Client: How does an antibody grip a site where charged helices meet a greasy, proline-rich tail with few polar side chains to hold? My target is a transcriptional regulator protein from Rhizobium.

Target sequence: MRRKKADVPTKALTPEDFFDLVHLPLKQELTSEDIRSIRRAVASSCKEFERLFQVPARTMEAYEQGRRKPDAATRALLIVIAKEPDAVKRALSPLPPWAL

Starting Fv sequence: VH: EVQLLESGGGLEQPGGSLRLSCVVSGFTISKRIMNWVRQAPGKGLEWVAIILIKGGTTYHADSVKGRFTISRDDSKNTLFLQMNNLRAEDTAVYYCTTGLSEYYPTGLHFWGQGTLVTVSS VL: DIVMTQSPLSLPVSPGEPASISCRSTQSLVHDGANFLDWYLQKPGQSPQLLIYLAFIRASGVPDRFSGSGSGTYFTLKISRVEAEDFGVYYCVQNISPRYTFGQGTKLEIK

Here is the predicted structure of the unmutated complex.
């Protein structure tokens, strides 16, 4: 038994469920499971998420485990990532020094 | 919608000259890094020249240095390649290319359809 | 200039099989932790299209069966399950220098 808790309900959301998630009212907090669903939709691990979107993997792990709650700015960022992952990847991608 | 359209290819004799044009739409050419890339028949891709945003700095591949000149006309939103002293090995399809966006201008994300240059006796 | 060397140059595969293509550079492509290497696919009769930039980031619309990895001077493009539309010639390209250089190309062809 590798996993001790029933911790790994790692089910991907249906497309309709994901649509509803990313359109939650701004006042409504994201649950740890919502955050995990967003991360799984765009990255296979918290380490990959950090490489793509520049959020520390330890921070994402804490969010997904419910040990920390994102503030309003981080919540907004997570929703932007979920809705526009390619635009965010492009915006955060570095340029080589000769292009600067 | 980004579009790049090359023209000016054709048949020429060794030692001759051609000028290729690439008319762009969907972006302002002066805000992008622009390239020419060529492909000889049955061969791989070869970078030919680049023109940068800042100062219009240019670089050319050693195989074309002194013979080809990349330039642009910002008022016509058009990129050029002046090709002088043509050689048989310059025979290729020539592509106009540019990067992903105004804010990620490097790389070769957008490509035209290409224009064929044939140099033979 | 930075020389890019691909292997293999020809890769016959059946649809549904995995494929792996390697690319080596004569100089490190790393600057500030980022690897300035892109992957392109040229399908028969078409202009090249970007697949992967910065060694591992899929371009928009590129299926997740394509993945890139590697760092420094050695890079790999993998296709987990080759589809009919994946056949063509694959190129790696460095842009750590404004003098871009391509690998020789790897022709992915039906076995």
């Amino acid at each position: 038994m590798r996993r001790k808790k029933a911790d790994v309900p790692t089910k991907a959301l249906t497309p309709e469920d994901f649509f509803d998630l990313v359109h939650l009212p701004l006042k409504q907090e994201l649950t740890s499971e919502d955050i995990r669903s967003i991360r799984r939709a765009v990255a296979s691990s918290c380490k990959e998420f950090e490489r793509l979107f520049q959020v520390p993997a330890r921070t994402m792990e804490a969010y997904e485990q419910g040990r920390r709650k994102p503030d309003a700015a981080t919540r907004a960022l997570l929703i932007v990532i979920a809705k526009e992952p390619d635009a965010v990847k492009r915006a955060l991608s570095p340029l080589p020094p000769w292009a600067l | 919608e980004v579009q790049l359209l090359e023209s000016g290819g054709g048949l020429e004799q060794p030692g001759g000259s051609l000028r290729l044009s690439c008319v762009v739409s969907g972006f302002t050419i002066s805000k992008r890094i622009m390239n020419w890339v060529r492909q000889a028949p049955g061969k791989g891709l070869e970078w030919v020249a680049i023109i940068l945003i800042k100062g219009g700095t240019t670089y050319h591949a050693d195989s074309v240095k002194g013979r080809f000149t990349i330039s642009r006309d910002d008022s016509k939103n058009t990129l050029f390649l002046q090709m002088n002293n043509l050689r048989a090995e310059d025979t290729a399809v020539y592509y106009c290319t540019t990067g992903l966006s105004e804010y990620y201008p490097t790389g070769l994300h957008f490509w035209g359809q290409g224009t064929l240059v044939t140099v033979s006796s | 200039d930075i020389v890019m060397t691909q292997s293999p140059l020809s890769l016959p595969v059946s649809p549904g099989e995995p494929a792996s293509i390697s690319c080596r550079s004569t100089q490190s492509l790393v600057h500030d932790g980022a690897n300035f290497l892109d992957w392109y696919l040229q399908k028969p009769g078409q202009s090249p299209q970007l697949l992967i930039y910065l060694a591992f980031i899929r371009a928009s619309g590129v299926p997740d069966r394509f993945s890139g990895s590697g760092s420094g001077t050695y890079f790999t493009l993998k296709i987990s399950r080759v589809e009919a539309e994946d056949f063509g010639v694959y190129y790696c390209v460095q842009n750590i220098s404004p003098r871009y250089t391509f690998g020789q190309g790897t022709k992915l062809e039906i076995k």

Consultant: It has to suit both surfaces. I label antibody residues VH or VL, leave target residues unprefixed, and number each chain sequentially. At the start, both chains surround W98 in the tail, while VL CDR2 meets R51, L52, D86 and K89 on the helices. All structures and binding effects here are computed predictions, not laboratory measurements.

Client: Taking the best design so far as the parent each time, what does VH T106→E in CDR3 do?

Consultant: It is predicted to improve binding and is carried forward. Threonine lies against P96 and W98, whereas glutamate forms a salt bridge with R90. That pairing apparently outweighs a lost hydrogen bond from VH K54 to the target's L100 backbone.

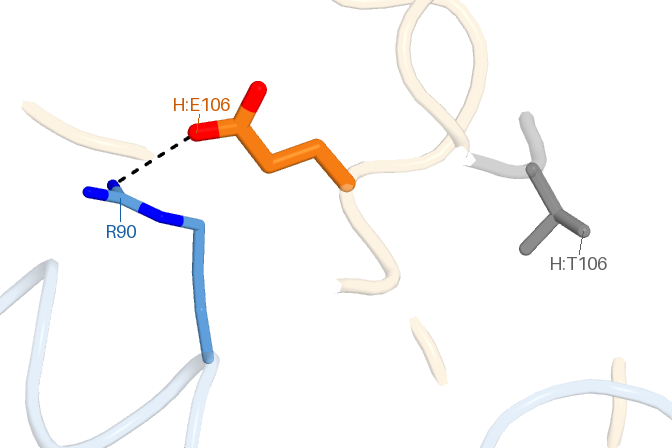
VH T106→E beside R90, with the old side chain gray, the new one orange and the target blue. Throughout, dashed lines are the polar contacts of just the one model drawn; the text follows the consensus of the predictions, so the two can differ.

Client: And VH Y104→V, in the same loop?

Consultant: The calculation disfavors it. Tyrosine rests on R90 and A91, while valine only grazes L95, probably lacking the ring's reach.

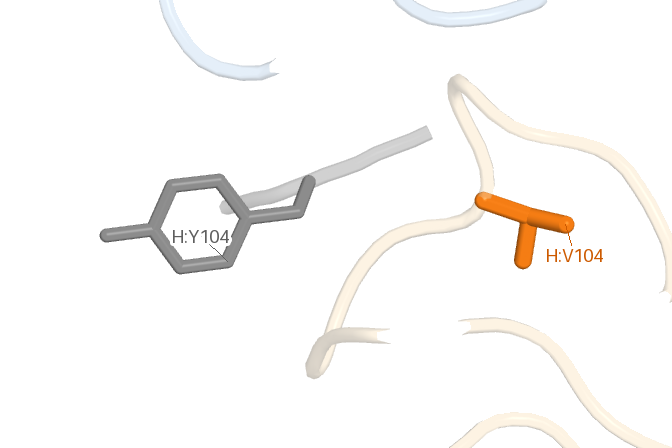
VH Y104→V, with no target residue near enough to draw.

Client: What about VL N95→F in CDR3?

Consultant: Predicted binding is about the same, so the parent stays. The ring adds contact with P96, to no evident benefit. The hydrogen bond to W98 persists, as it uses the antibody's backbone.

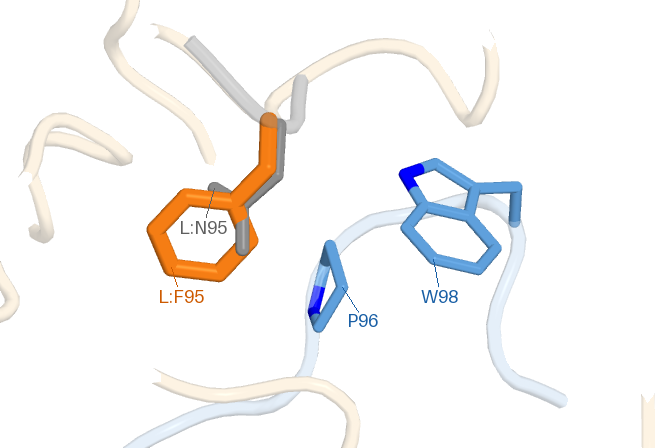
VL N95→F with P96 and W98.

Client: How does VL Y100→G, also in CDR3, fare?

Consultant: This variant is less likely to bind, by the model. Glycine has no side chain to replace tyrosine against W98, which probably leaves the tryptophan less enclosed. A backbone hydrogen bond to W98 also shifts from VL I96 to VL S97.

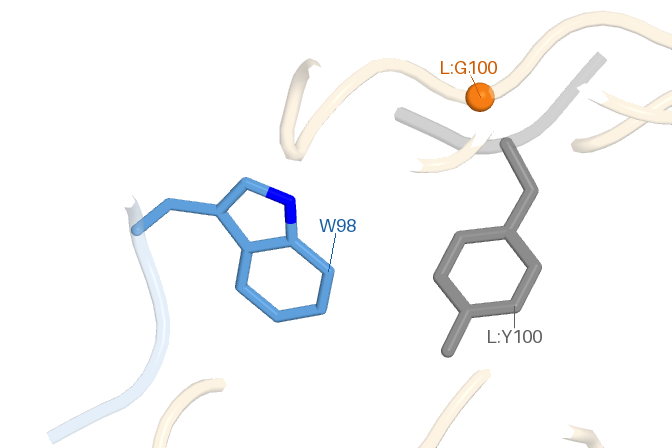
VL Y100→G with W98.

Client: And the framework mutation VL Y53→F?

Consultant: It brings a large predicted loss. Tyrosine brushes K89, R90 and S93; phenylalanine brushes only S93, and VH P105 loses contact with L95. The hydroxyl may suit these polar neighbors, but such light contacts don't explain the size of the effect.

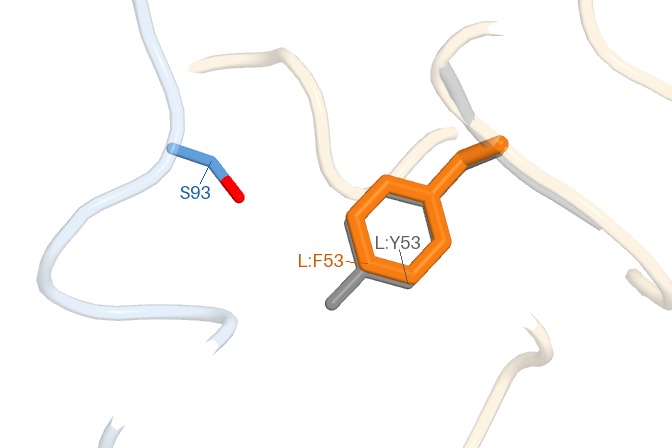
VL Y53→F with S93.

Client: What happens with VL F56→D in CDR2?

Consultant: It is predicted to bind worse. Phenylalanine covers R51 and L52. Aspartate makes a salt bridge with R51 but gives up that packing, and the bridge between VH E106 and R90 disappears. The new charge pair seems a poor trade.

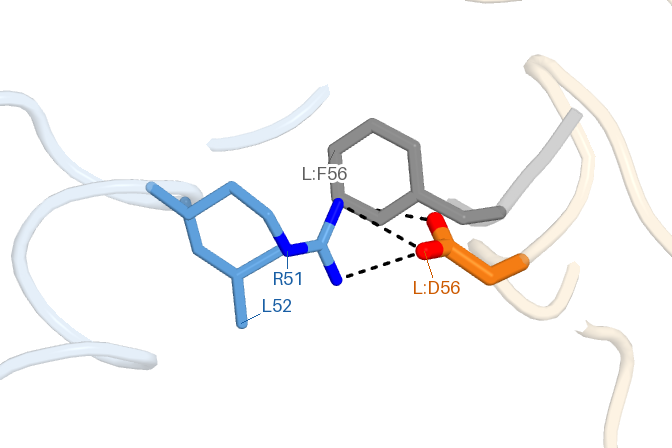
VL F56→D with R51 and L52.

Client: What about VL S97→V in CDR3?

Consultant: The calculation strongly disfavors it. Serine only skims W98, and the valine variant cannot be placed reliably on the target, so contacts offer no explanation.

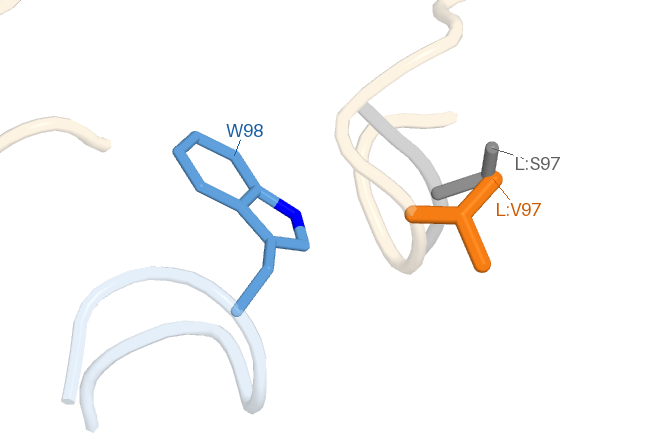
VL S97→V with W98.

Client: And VH L100→R in CDR3?

Consultant: That is predicted to impair binding. Leucine sits against P96 and W98. Arginine instead lies beside the target's R90, which loses its salt bridge to VH E106. Repulsion between the positive charges is a plausible cause.

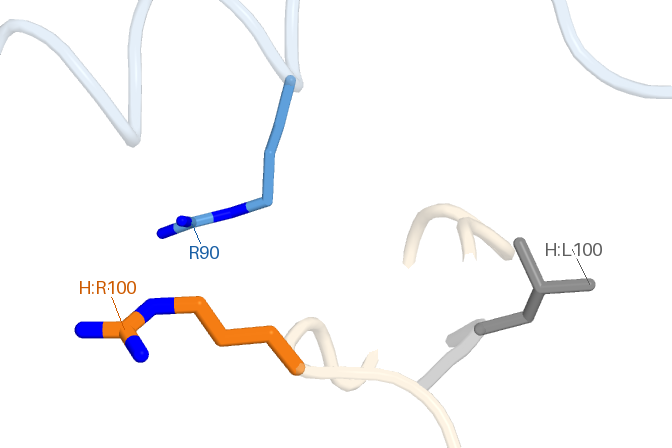
VH L100→R with R90.

Client: What do VL A34→Y and VL F36→Y do together in CDR1?

Consultant: The variant is predicted to bind better and becomes the parent. VL Y34 settles against P94, which alanine hardly reaches. At VL 36, the ring's contacts shift from P94, L95 and P96 to L95, P96 and P97, and tyrosine hydrogen-bonds to the L95 backbone. Aromatic rings generally pack well against prolines, though neither mutation can be credited alone.

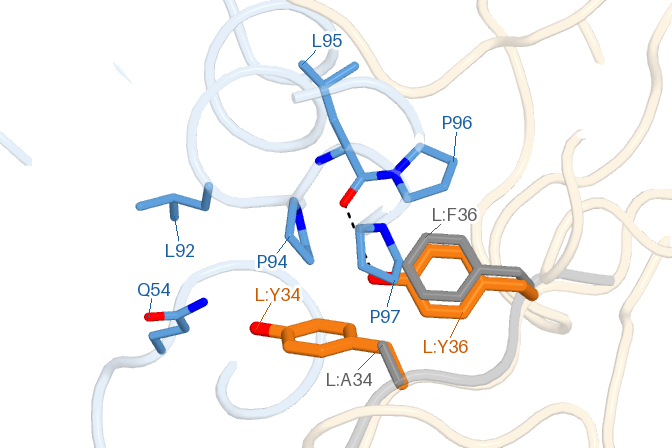
VL A34→Y and VL F36→Y with P94, L95, P96 and P97.

Client: How does VH L100→F fare on that parent?

Consultant: It gives a predicted gain and is kept. In this parent leucine contacts R90, whereas phenylalanine lies against P96 and W98. A broad nonpolar face probably fits those rings better.

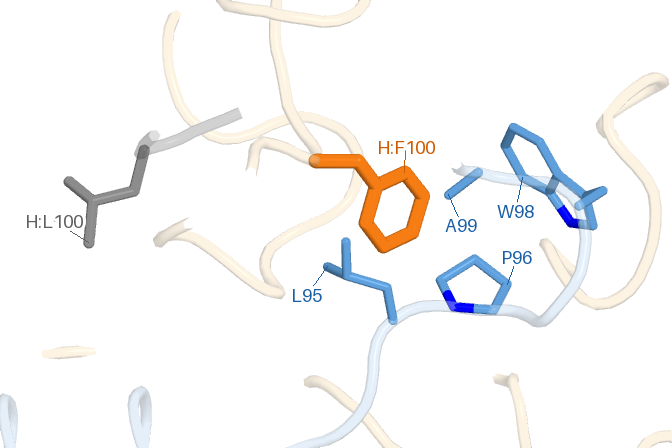
VH L100→F with L95, P96, W98 and A99.

Client: And VL I57→L in CDR2?

Consultant: By the model, it is far less likely to bind. Isoleucine touches both L52 and K89, but leucine keeps only K89. Since the side chains are the same size, the position of the branch may be what matters.

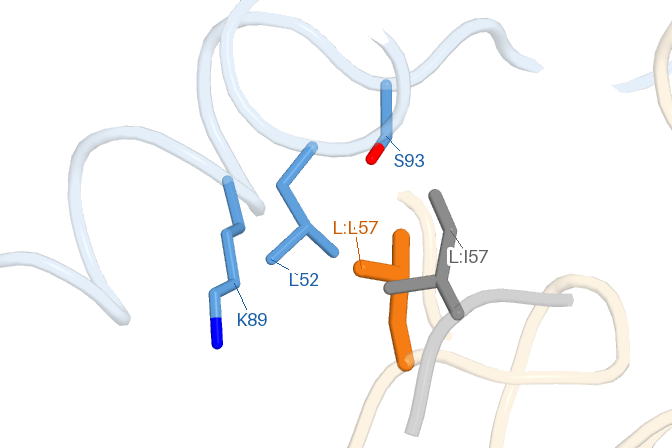
VL I57→L with L52, K89 and S93.

Client: What about combining VL Y53→F with VL F56→P?

Consultant: The pair is predicted to bind far worse. VL F53 now presses on R90 and VL R58 gains a salt bridge with D86, but proline abandons R51 and L52. VH Y104 and VH E106 also stop packing against R90. VL Y53→F is strongly disfavored alone on an earlier parent, so proline's share is unclear.

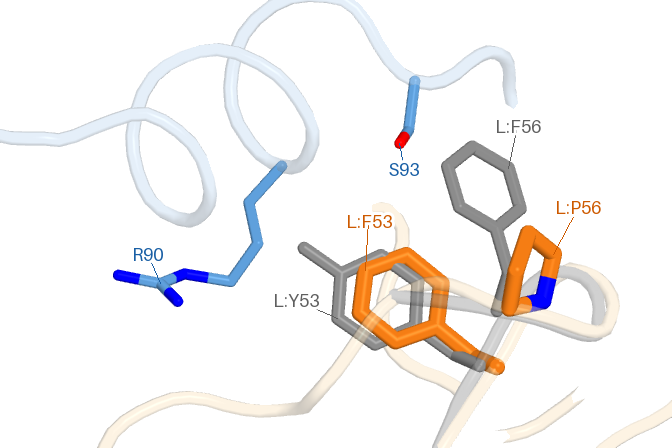
VL Y53→F and VL F56→P with R90 and S93.

Client: And VH L52→V in CDR2 with VH E106→Q?

Consultant: Together they cause a large predicted loss. Valine still meets W98, as leucine does. Neutral glutamine gives up the R90 salt bridge and lies against L95 and P96. The missing charge is the likelier cause, but this variant doesn't separate the mutations.

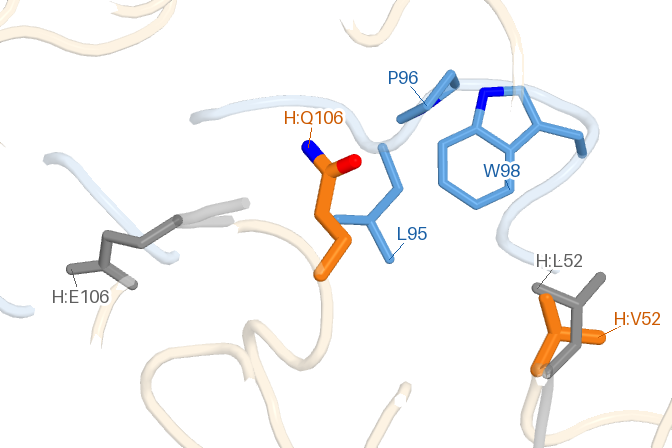
VH L52→V and VH E106→Q with L95, P96 and W98.

Client: What does VH F100→Y do?

Consultant: Predicted binding is essentially unchanged, so phenylalanine stays. Tyrosine retains P96 and W98 and adds L95 and A99, a reminder that extra contact need not help.

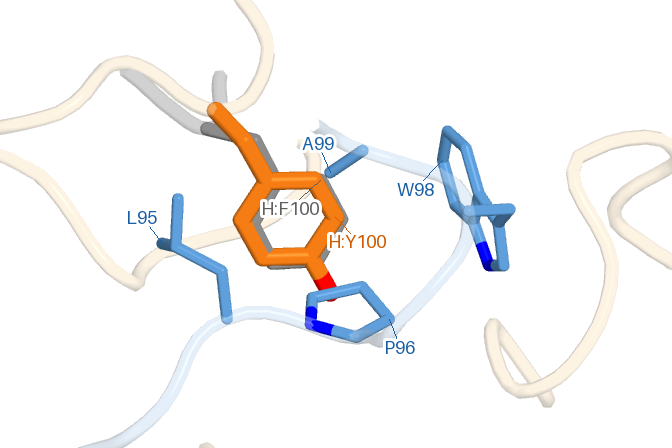
VH F100→Y with L95, P96, W98 and A99.

Client: And VL F56→L?

Consultant: It is predicted to impair binding severely. Leucine loses L52 and scarcely reaches R51. Being hydrophobic seems insufficient here; the flat ring is probably needed to span both.

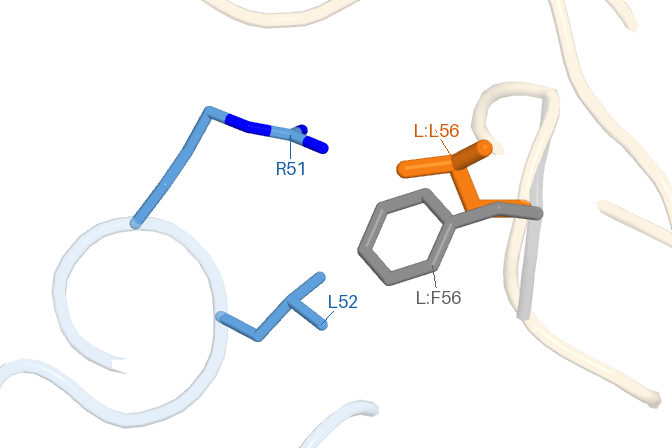
VL F56→L with R51 and L52.

Client: Which design comes out best overall?

Consultant: The one carrying VH L100→F, VH T106→E, VL A34→Y and VL F36→Y. It is predicted to bind far better than the start, with moderate confidence in the modelled interface.

Final Fv sequence: VH: EVQLLESGGGLEQPGGSLRLSCVVSGFTISKRIMNWVRQAPGKGLEWVAIILIKGGTTYHADSVKGRFTISRDDSKNTLFLQMNNLRAEDTAVYYCTTGFSEYYPEGLHFWGQGTLVTVSS VL: DIVMTQSPLSLPVSPGEPASISCRSTQSLVHDGYNYLDWYLQKPGQSPQLLIYLAFIRASGVPDRFSGSGSGTYFTLKISRVEAEDFGVYYCVQNISPRYTFGQGTKLEIK

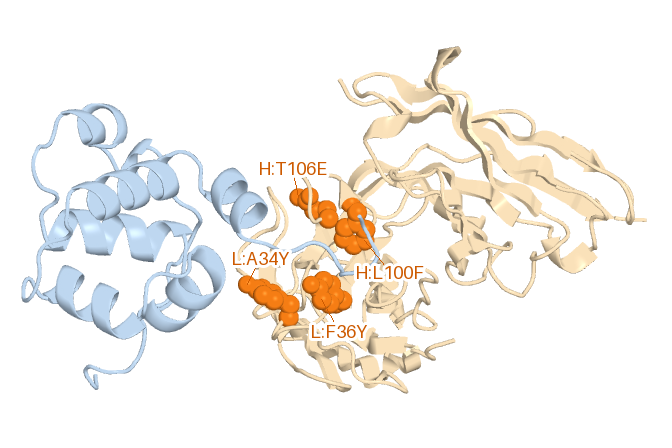
The final complex, with the target pale blue, the antibody pale orange and the mutated side chains as orange spheres.

Client: So what does this target want from a binder?

Consultant: Along the tail, the predictions favor aromatic rings: phenylalanine or tyrosine at VH 100 against P96 and W98, VL Y100 beside W98, and tyrosines together at VL 34 and VL 36 along the prolines. On the helices, they favor glutamate at VH 106 and tyrosine at VH 104 for R90, phenylalanine at VL 56 across R51 and L52, and isoleucine at VL 57 against L52 and K89.

They disfavor a positive charge beside R90, shrinking the aromatic side chains at VH 104, VL 56 or VL 100, and trading the VL 56 ring for a salt bridge. They also favor keeping VL Y53 and VL S97, where small changes bring large predicted losses despite only faint contact with the target.